The target is a replication protein A C-terminal domain-containing protein from Salicola phage SCTP-2, possibly just one domain of it.

Target sequence: MTNETTQTQTQTVTATRRGRPLSTKGRKARNAVLRILNSEQGTQGVTAKDIARQGKMSATAVRNRLNALERAGKVVKVGVRKSDGKGRPQAVYVKA

The site spans the target's strand residues V76 to R81, V92, V94 and K95. Around them lie G42, T43, Q44 and E70 in helices, and G73 and A96 in loops.

The starting design is an 81-residue minibinder with no reliably predicted position on the target.

Starting sequence: MSEEERRERRRGRRIIRISIRFLEEGGPPPGTAKPLRRLAEMLLGRERARRALRGVPKDPHAPIPPEEYLRILRRLLREAQ

Predicted complex (target, then binder):
Amino acid sequence: MTNETTQTQTQTVTATRRGRPLSTKGRKARNAVLRILNSEQGTQGVTAKDIARQGKMSATAVRNRLNALERAGKVVKVGVRKSDGKGRPQAVYVKA
Amino acid sequence: MSEEERRERRRGRRIIRISIRFLEEGGPPPGTAKPLRRLAEMLLGRERARRALRGVPKDPHAPIPPEEYLRILRRLLREAQ
Repeated sequence: MTNETTQTQTQTVTATRRGRPLSTKGRKARNAVLRILNSEQGTQGVTAKDIARQGKMSATAVRNRLNALERAGKVVKVGVRKSDGKGRPQAVYVKA
Repeated sequence: MSEEERRERRRGRRIIRISIRFLEEGGPPPGTAKPLRRLAEMLLGRERARRALRGVPKDPHAPIPPEEYLRILRRLLREAQ
């Protein structure tokens, strides 16, 4: 009877997008973030702003990748650092 | 304990020391319970971390005052000795 439900899951994937794989652009951004975290600079702690500058990415994209990595347990927020002294303090991350 | 577990604890100690340094230097905004729980688990394992963090809010987003956050980090290091 509810065979049309099929029609639904199909469109479908909307409800199952939780945990979906990153797009190619998203994967490249994640890899760039991880590369910087693995560098010598990254072992001492970096902010999203540091990563964005070094990787030539938007800070928003970096924050999104860092949030996902933190949710996955792959990075840890270890403190805060004032950036340039102009803006509000930035979270500092290291690889877990 | 296993070699991997020893490595994990060493990593946890190093990360917590970095965090303490930044908190002392930066005059930080309040931290939240989520990163504390993660660090405690790395350092002590899940069971001991749960015990060490009694009294810390279970809500992962609950703010923790900077002085308390720092005090908890220092306590975690002592617990790992």

All structures and outcomes here are computed predictions, plausible but untested by experiment. Every replacement is in the binder, and each mutant is made from and compared with the working design, the best one so far.

Problem: I15W+P35A puts a large aromatic ring in helix 1 and removes a proline from helix 2. What happens to binding?

Solution: The mutant is expected to be a weaker binder. Alanine usually suits a helix better than proline, but the placement on the target stays uncertain, so contacts offer no explanation. The starting sequence remains the working design.

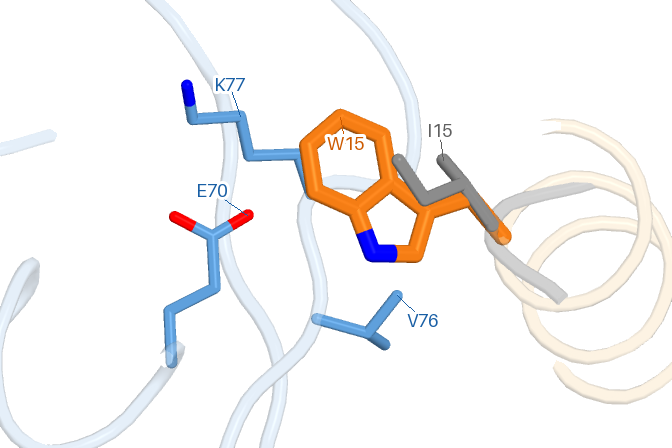
I15W near target E70, V76 and K77, with the earlier binder overlaid on the new pose: old side chain gray, new one orange, target residues blue. Here and below, any dashes link polar atoms that lie close in one sampled model; the discussion ignores those that don't recur across predictions.

Problem: What follows from R14T+I15Q, which places two neutral polar residues side by side in helix 1?

Solution: This pair is computed to be unfavorable and is dropped. It gives up both a positive charge and a hydrophobic side chain, and without a dependable pose we cannot tell which matters.

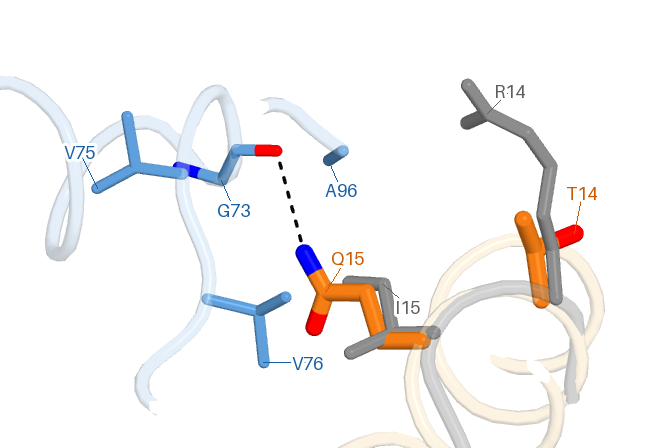
R14T+I15Q by target G73, V76 and A96, with the earlier binder overlaid.

Problem: S19E+P35I adds an acid to helix 1 and a branched hydrophobe to helix 2. How does the complex respond?

Solution: The replacements are predicted to destabilize it and are not kept. Both mutants that remove P35 have now lost ground, though each carries a second change and neither docks convincingly.

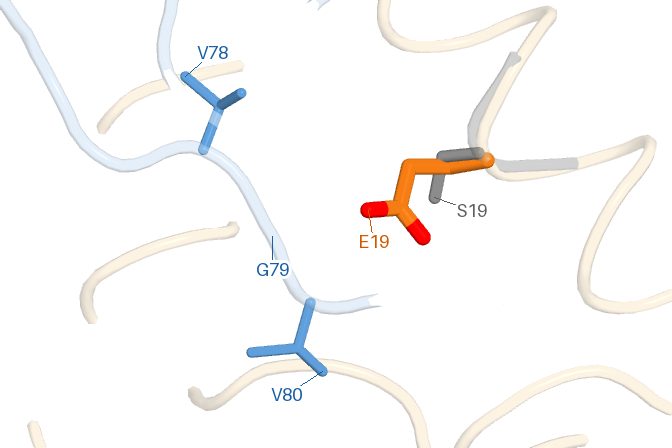
S19E near target V78, G79 and V80, with the earlier binder overlaid.

Problem: S19F+P29I adds hydrophobic bulk to helix 1 and the following loop. Which way does affinity move?

Solution: The pair is expected to reduce affinity, so the working design stands. Nonpolar surface generally pays only when it fits against a partner, and no clear fit emerges here.

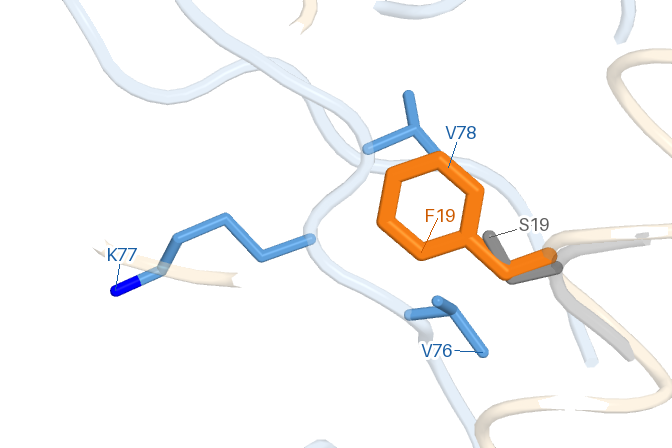
S19F beside target V76, K77 and V78, with the earlier binder overlaid.

Problem: How does R11F+L39I fare, with an aromatic ring in helix 1 and an isomer of leucine in helix 2?

Solution: A weaker binder is expected, and the mutant is set aside. Phenylalanine lacks arginine's hydrogen-bond donors, and isoleucine branches closer to the backbone than leucine. The pose is too uncertain to blame either difference.

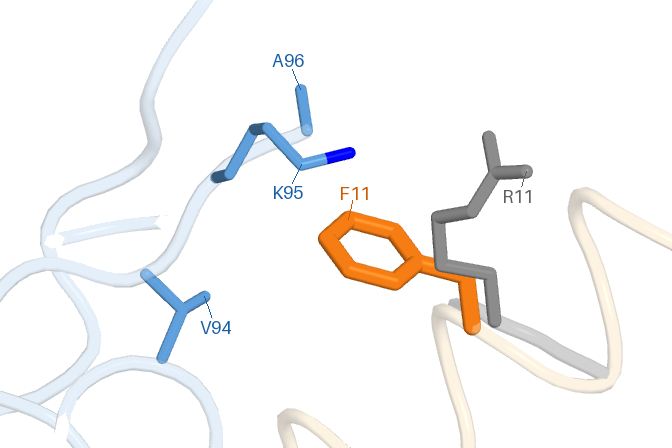
R11F with target V94, K95 and A96.

Problem: What does I15F+K34M do by enlarging a helix 1 hydrophobe and removing a charge from helix 2?

Solution: It is predicted to destabilize the complex and is discarded. Phenylalanine, like tryptophan, appears at position 15 in a losing pair, but no trustworthy contacts show why.

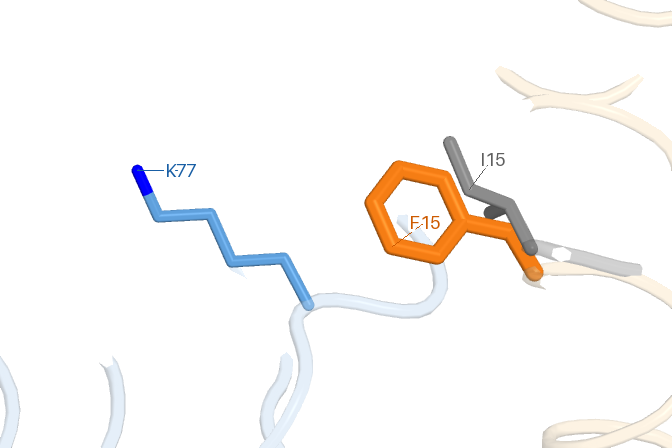
I15F near target K77, with the earlier binder overlaid.

Problem: I18Y+F22A in effect moves an aromatic ring back one turn along helix 1. What is the effect?

Solution: The move is computed to be unfavorable, so I18 and F22 stay. Alanine offers far less packing surface than phenylalanine, which tyrosine may not make up for, although the docking remains unresolved.

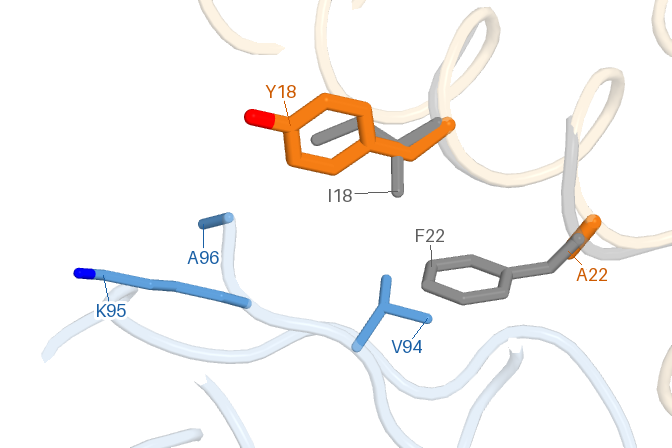
I18Y+F22A by target V94, K95 and A96, with the earlier binder overlaid.

Problem: S19D+R21Q makes helix 1 less positive. How does that play out against this basic target?

Solution: Affinity is expected to fall, and neither replacement is retained. No definite interface appears. Shifting the overall charge does not seem to be enough, and aspartate is also a poor helix former.

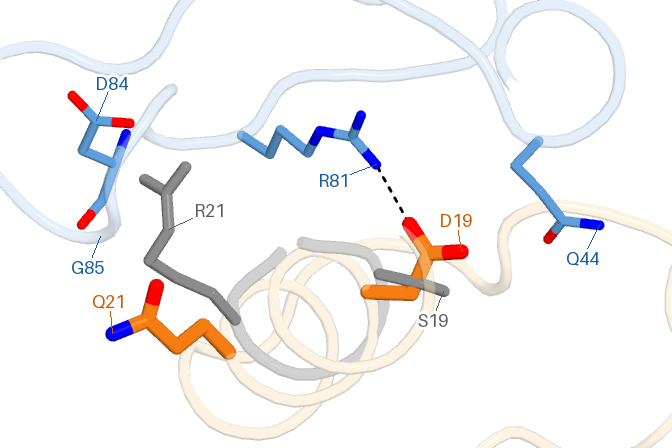
S19D+R21Q near target Q44, R81 and D84, with the earlier binder overlaid.

Problem: What comes of Y69W, a lone exchange of aromatic rings in helix 4?

Solution: Predicted affinity is about the same. W69 makes no consistent contact with the target, which may be why the larger ring matters little. The working design keeps Y69.

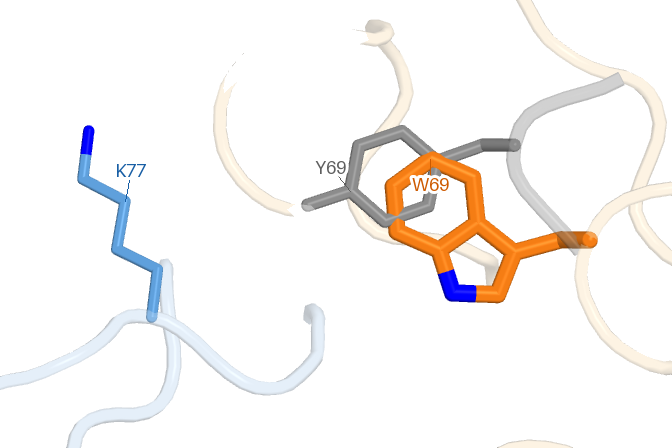
Y69W with target K77.

Problem: R38Y+Y69H puts tyrosine in helix 2 and histidine in helix 4. Is the result a stronger or a weaker binder?

Solution: It is expected to be weaker and is passed over. The earlier indifference to tryptophan at 69 casts some suspicion on R38Y, but histidine is a different substitution and there is no firm pose to consult.

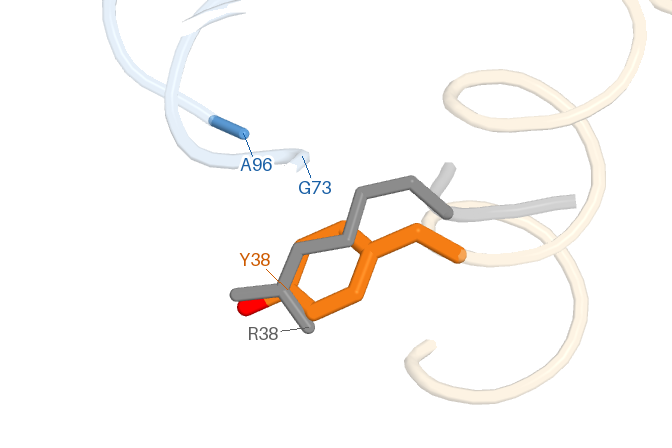
R38Y near target G73 and A96, with the earlier binder overlaid.

Problem: How does the complex take I15T+S19D, two short polar residues on one face of helix 1?

Solution: The pair is predicted to destabilize it and goes no further. Threonine keeps isoleucine's branching with less nonpolar surface, while aspartate adds a charge. The unsettled pose leaves the cause open.

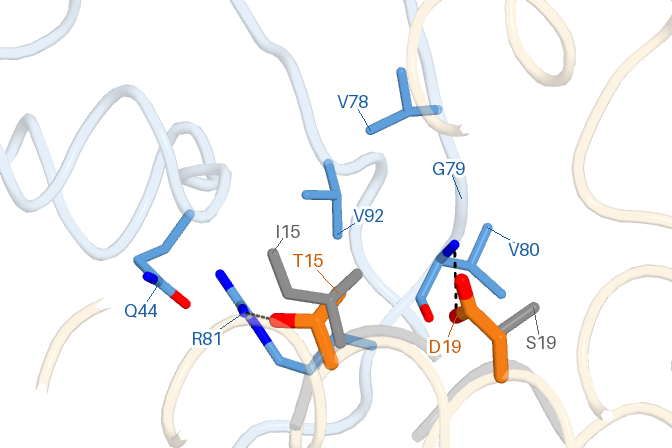
I15T+S19D by target Q44, V78, V80 and V92, with the earlier binder overlaid.

Problem: R11V+M42I swaps long, flexible side chains for branched ones in helices 1 and 2. What results?

Solution: The change is computed to be unfavorable, leaving the working design as it is. Shorter reach and lower helix propensity are possible reasons, though no reliable contacts support either.

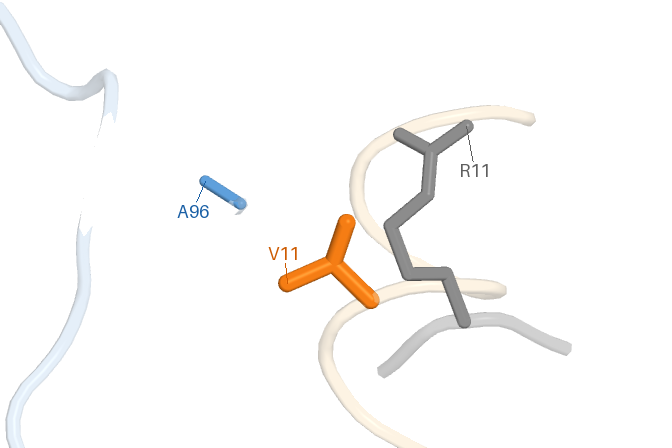
R11V beside target A96.

Problem: What do two tryptophans, S19W+G26W, do in helix 1 and the following loop?

Solution: They are expected to reduce affinity and are rejected. Two very small residues become very large ones, and the binder still has no well-defined place on the target.

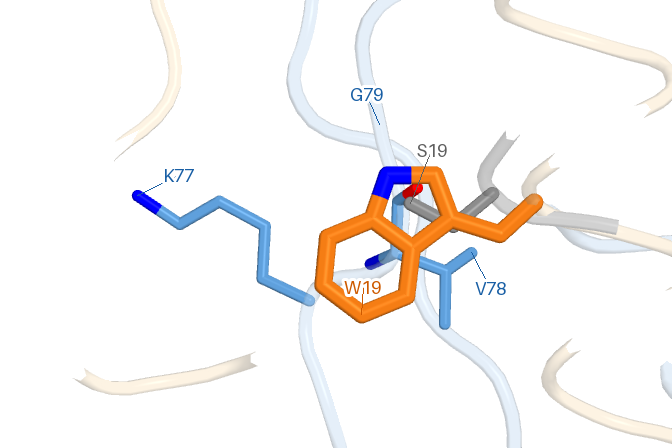
S19W near target K77, V78 and G79.

Problem: R17E+S19A reverses a charge and removes a hydroxyl, both in helix 1. What happens?

Solution: The mutant is expected to be a stronger binder and becomes the working design. A defined interface now appears, with A19 resting against target V78 and E17 making no lasting contact with the target.

A small, nonpolar, helix-favoring residue plausibly lets the helix sit close to that valine. This would fit the losses with acidic (E, D) and bulky (F, W) residues at 19. However, E17 could help indirectly through charge, and the two replacements are never tested apart.

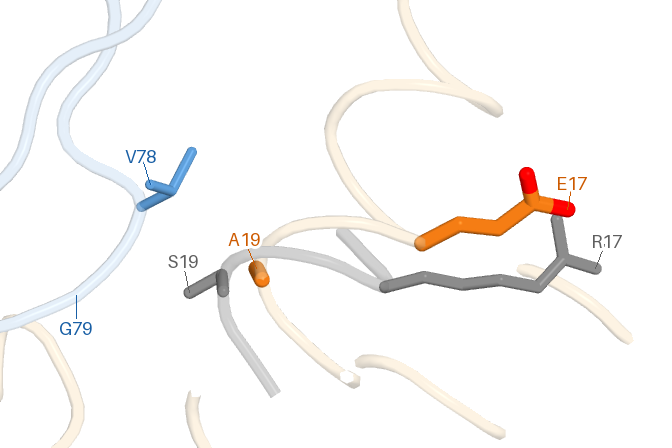
R17E+S19A with target V78 and G79.

Problem: P29D+R38V puts an acid in the loop and shortens a helix 2 side chain. How does it compare?

Solution: It is predicted to destabilize the complex severely and is abandoned. Beforehand, P29 only grazes target G79 and V80, and R38 brushes target G73, V76 and A96. Afterward, the binder has no dependable pose. Such light contacts hardly explain so large a loss. The proline may shape the loop or the arginine's reach may matter, and either idea fits the earlier losses with P29I and R38Y.

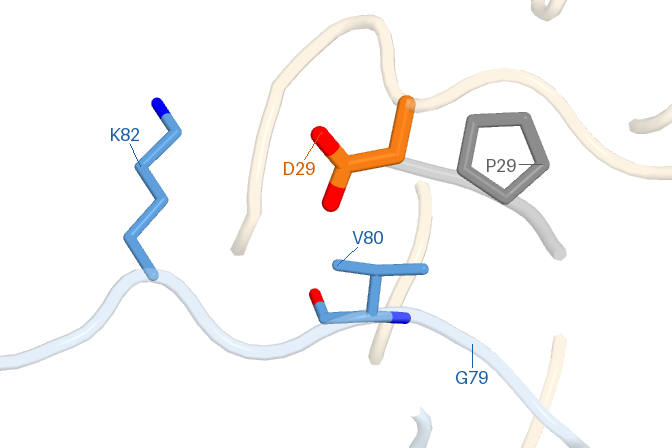
P29D near target G79, V80 and K82, with the mutant overlaid on the earlier design's pose.

Problem: What is the effect of G26L+K34L, which adds one leucine to the loop and another to helix 2?

Solution: The pair is computed to be unfavorable and is not adopted. Neither original residue touches the target consistently, whereas L26 packs against target V80 and L34 skims target K77 and V78. The binder's I18, F22 and T32 also gain packing, with target V78, G79 and K77 respectively.

Yet binder P28 loses its backbone hydrogen bond to target V80, and binder P30 leaves target K77 and V78. The loop's original hold on the strand seems worth more than the added hydrophobic contacts.

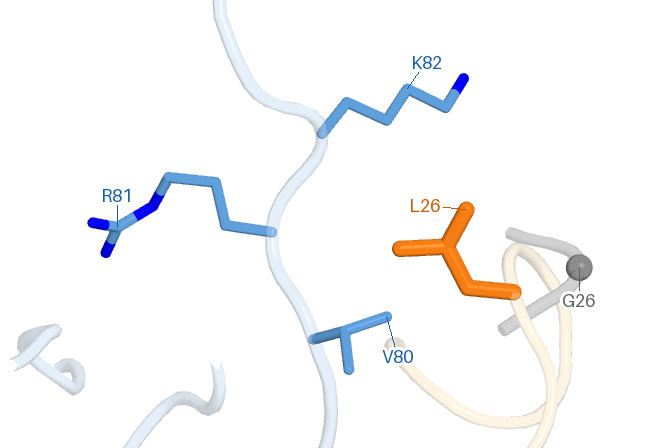
G26L by target V80, R81 and K82, with the earlier binder overlaid.

Problem: P28E exchanges a loop proline for glutamate. How does affinity respond?

Solution: This replacement is expected to enhance affinity greatly, and the mutant takes over as the working design. Like the proline, E28 packs against target V80 and forms a backbone-to-backbone hydrogen bond with it. Binder F22 shifts from target V78 to G79, and binder I15 loses touch with target V94.

These modest changes do not account for the size of the gain. Removing the proline ring may let the loop settle more comfortably along the strand. No salt bridge from E28 appears, so there is no direct case for its charge.

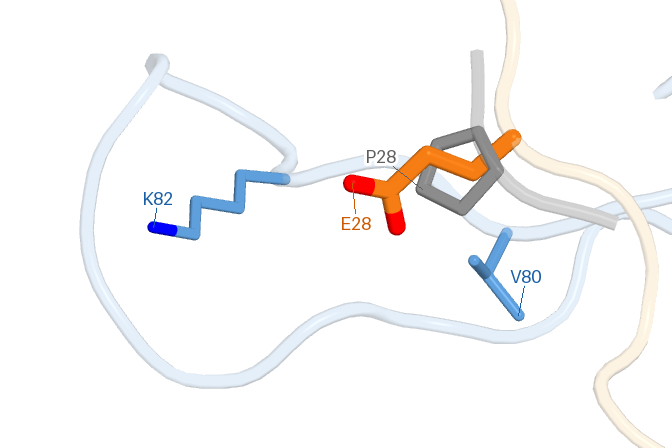
P28E with target V80 and K82.

Problem: R14E+E28N reverses a charge in helix 1 and makes position 28 neutral. What follows?

Solution: Together they are predicted to stabilize the complex, and both enter the working design. N28 keeps the backbone hydrogen bond and packing with target V80, suggesting that an acid is not required there.

R14 donates a hydrogen bond to the backbone of target K95, while E14 has no persistent target contact. Binder R11 takes over that bond and adds another to the backbone of target T43. Binder I15 moves from target V76 to V94, and binder I18 leaves V94. One arginine bridging two parts of the target may be the better arrangement, though neither replacement can be credited alone.

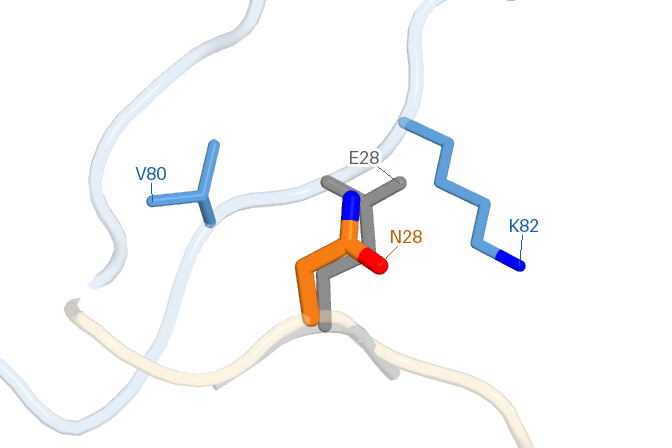
E28N beside target V80 and K82.

Problem: R11K+I15L preserves a positive charge and a hydrophobe in helix 1. What do these conservative replacements do?

Solution: They are expected to reduce affinity, so R11 and I15 stay. K11 still packs against target A96, but loses arginine's packing with target T43 and its hydrogen bonds to the T43 and K95 backbones. L15 keeps isoleucine's contacts with target V94 and A96 and adds V76. Further along, binder F22 parts from target V80 and R81, and binder N28 stops packing against V80.

Lysine's single amino group probably cannot bridge as arginine's broad guanidinium does, and phenylalanine and valine have no side-chain donors at all. Leucine's shape may also shift the helix.

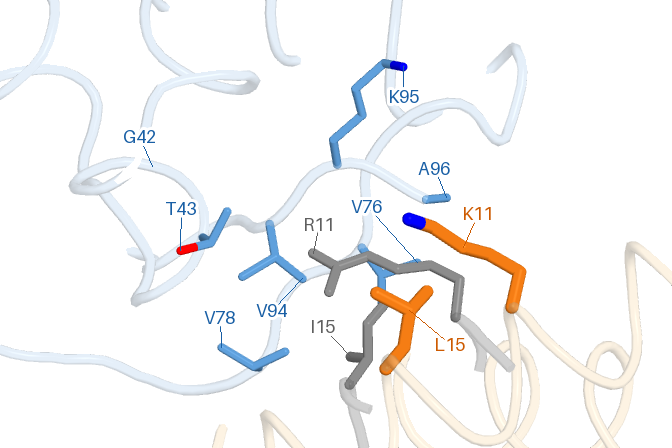
R11K+I15L among target T43, V76, V94, K95 and A96.

The best design overall is R14E+R17E+S19A+P28N relative to the start. It is expected to be a much stronger binder, and its interface is predicted with confidence.

Final sequence: MSEEERRERRRGREIIEIAIRFLEEGGNPPGTAKPLRRLAEMLLGRERARRALRGVPKDPHAPIPPEEYLRILRRLLREAQ

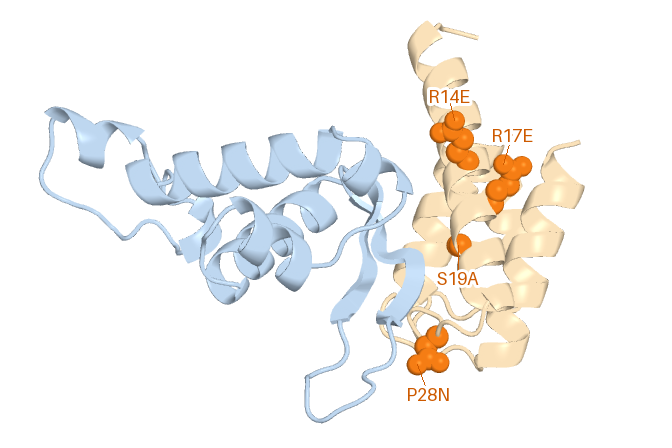
The final complex, with the target pale blue, the binder pale orange and side chains that differ from the start as orange spheres.

For this target, the predictions favor a binder that covers the valine-rich strands with nonpolar side chains and hydrogen-bonds to exposed backbone. In helix 1, they favor arginine at 11 to bridge target T43 and K95, isoleucine at 15 against target V94 and A96, and a small alanine at 19 against target V78. Binder I18 meets target Q44, and the ring of binder F22 covers target G79, V80, R81 and V92. Positions 14 and 17 accept glutamate and need no target contact.

In the loop, the models prefer glutamate or asparagine to proline at 28, with the backbone bonded to target V80, while binder P30 lies along target K77 to G79. From helix 2, P35 packs against target K77, R38 hydrogen-bonds to the backbone of target G73, and the hydrophobic L39 and M42 meet target V76 and A96 respectively.

The predictions argue against bulk or negative charge at 19, replacing R11, I15, P29 or R38, and adding hydrophobes that pull the loop off the strand. These cautions come from paired replacements, many without a reliable pose, so the blame at any single position remains tentative.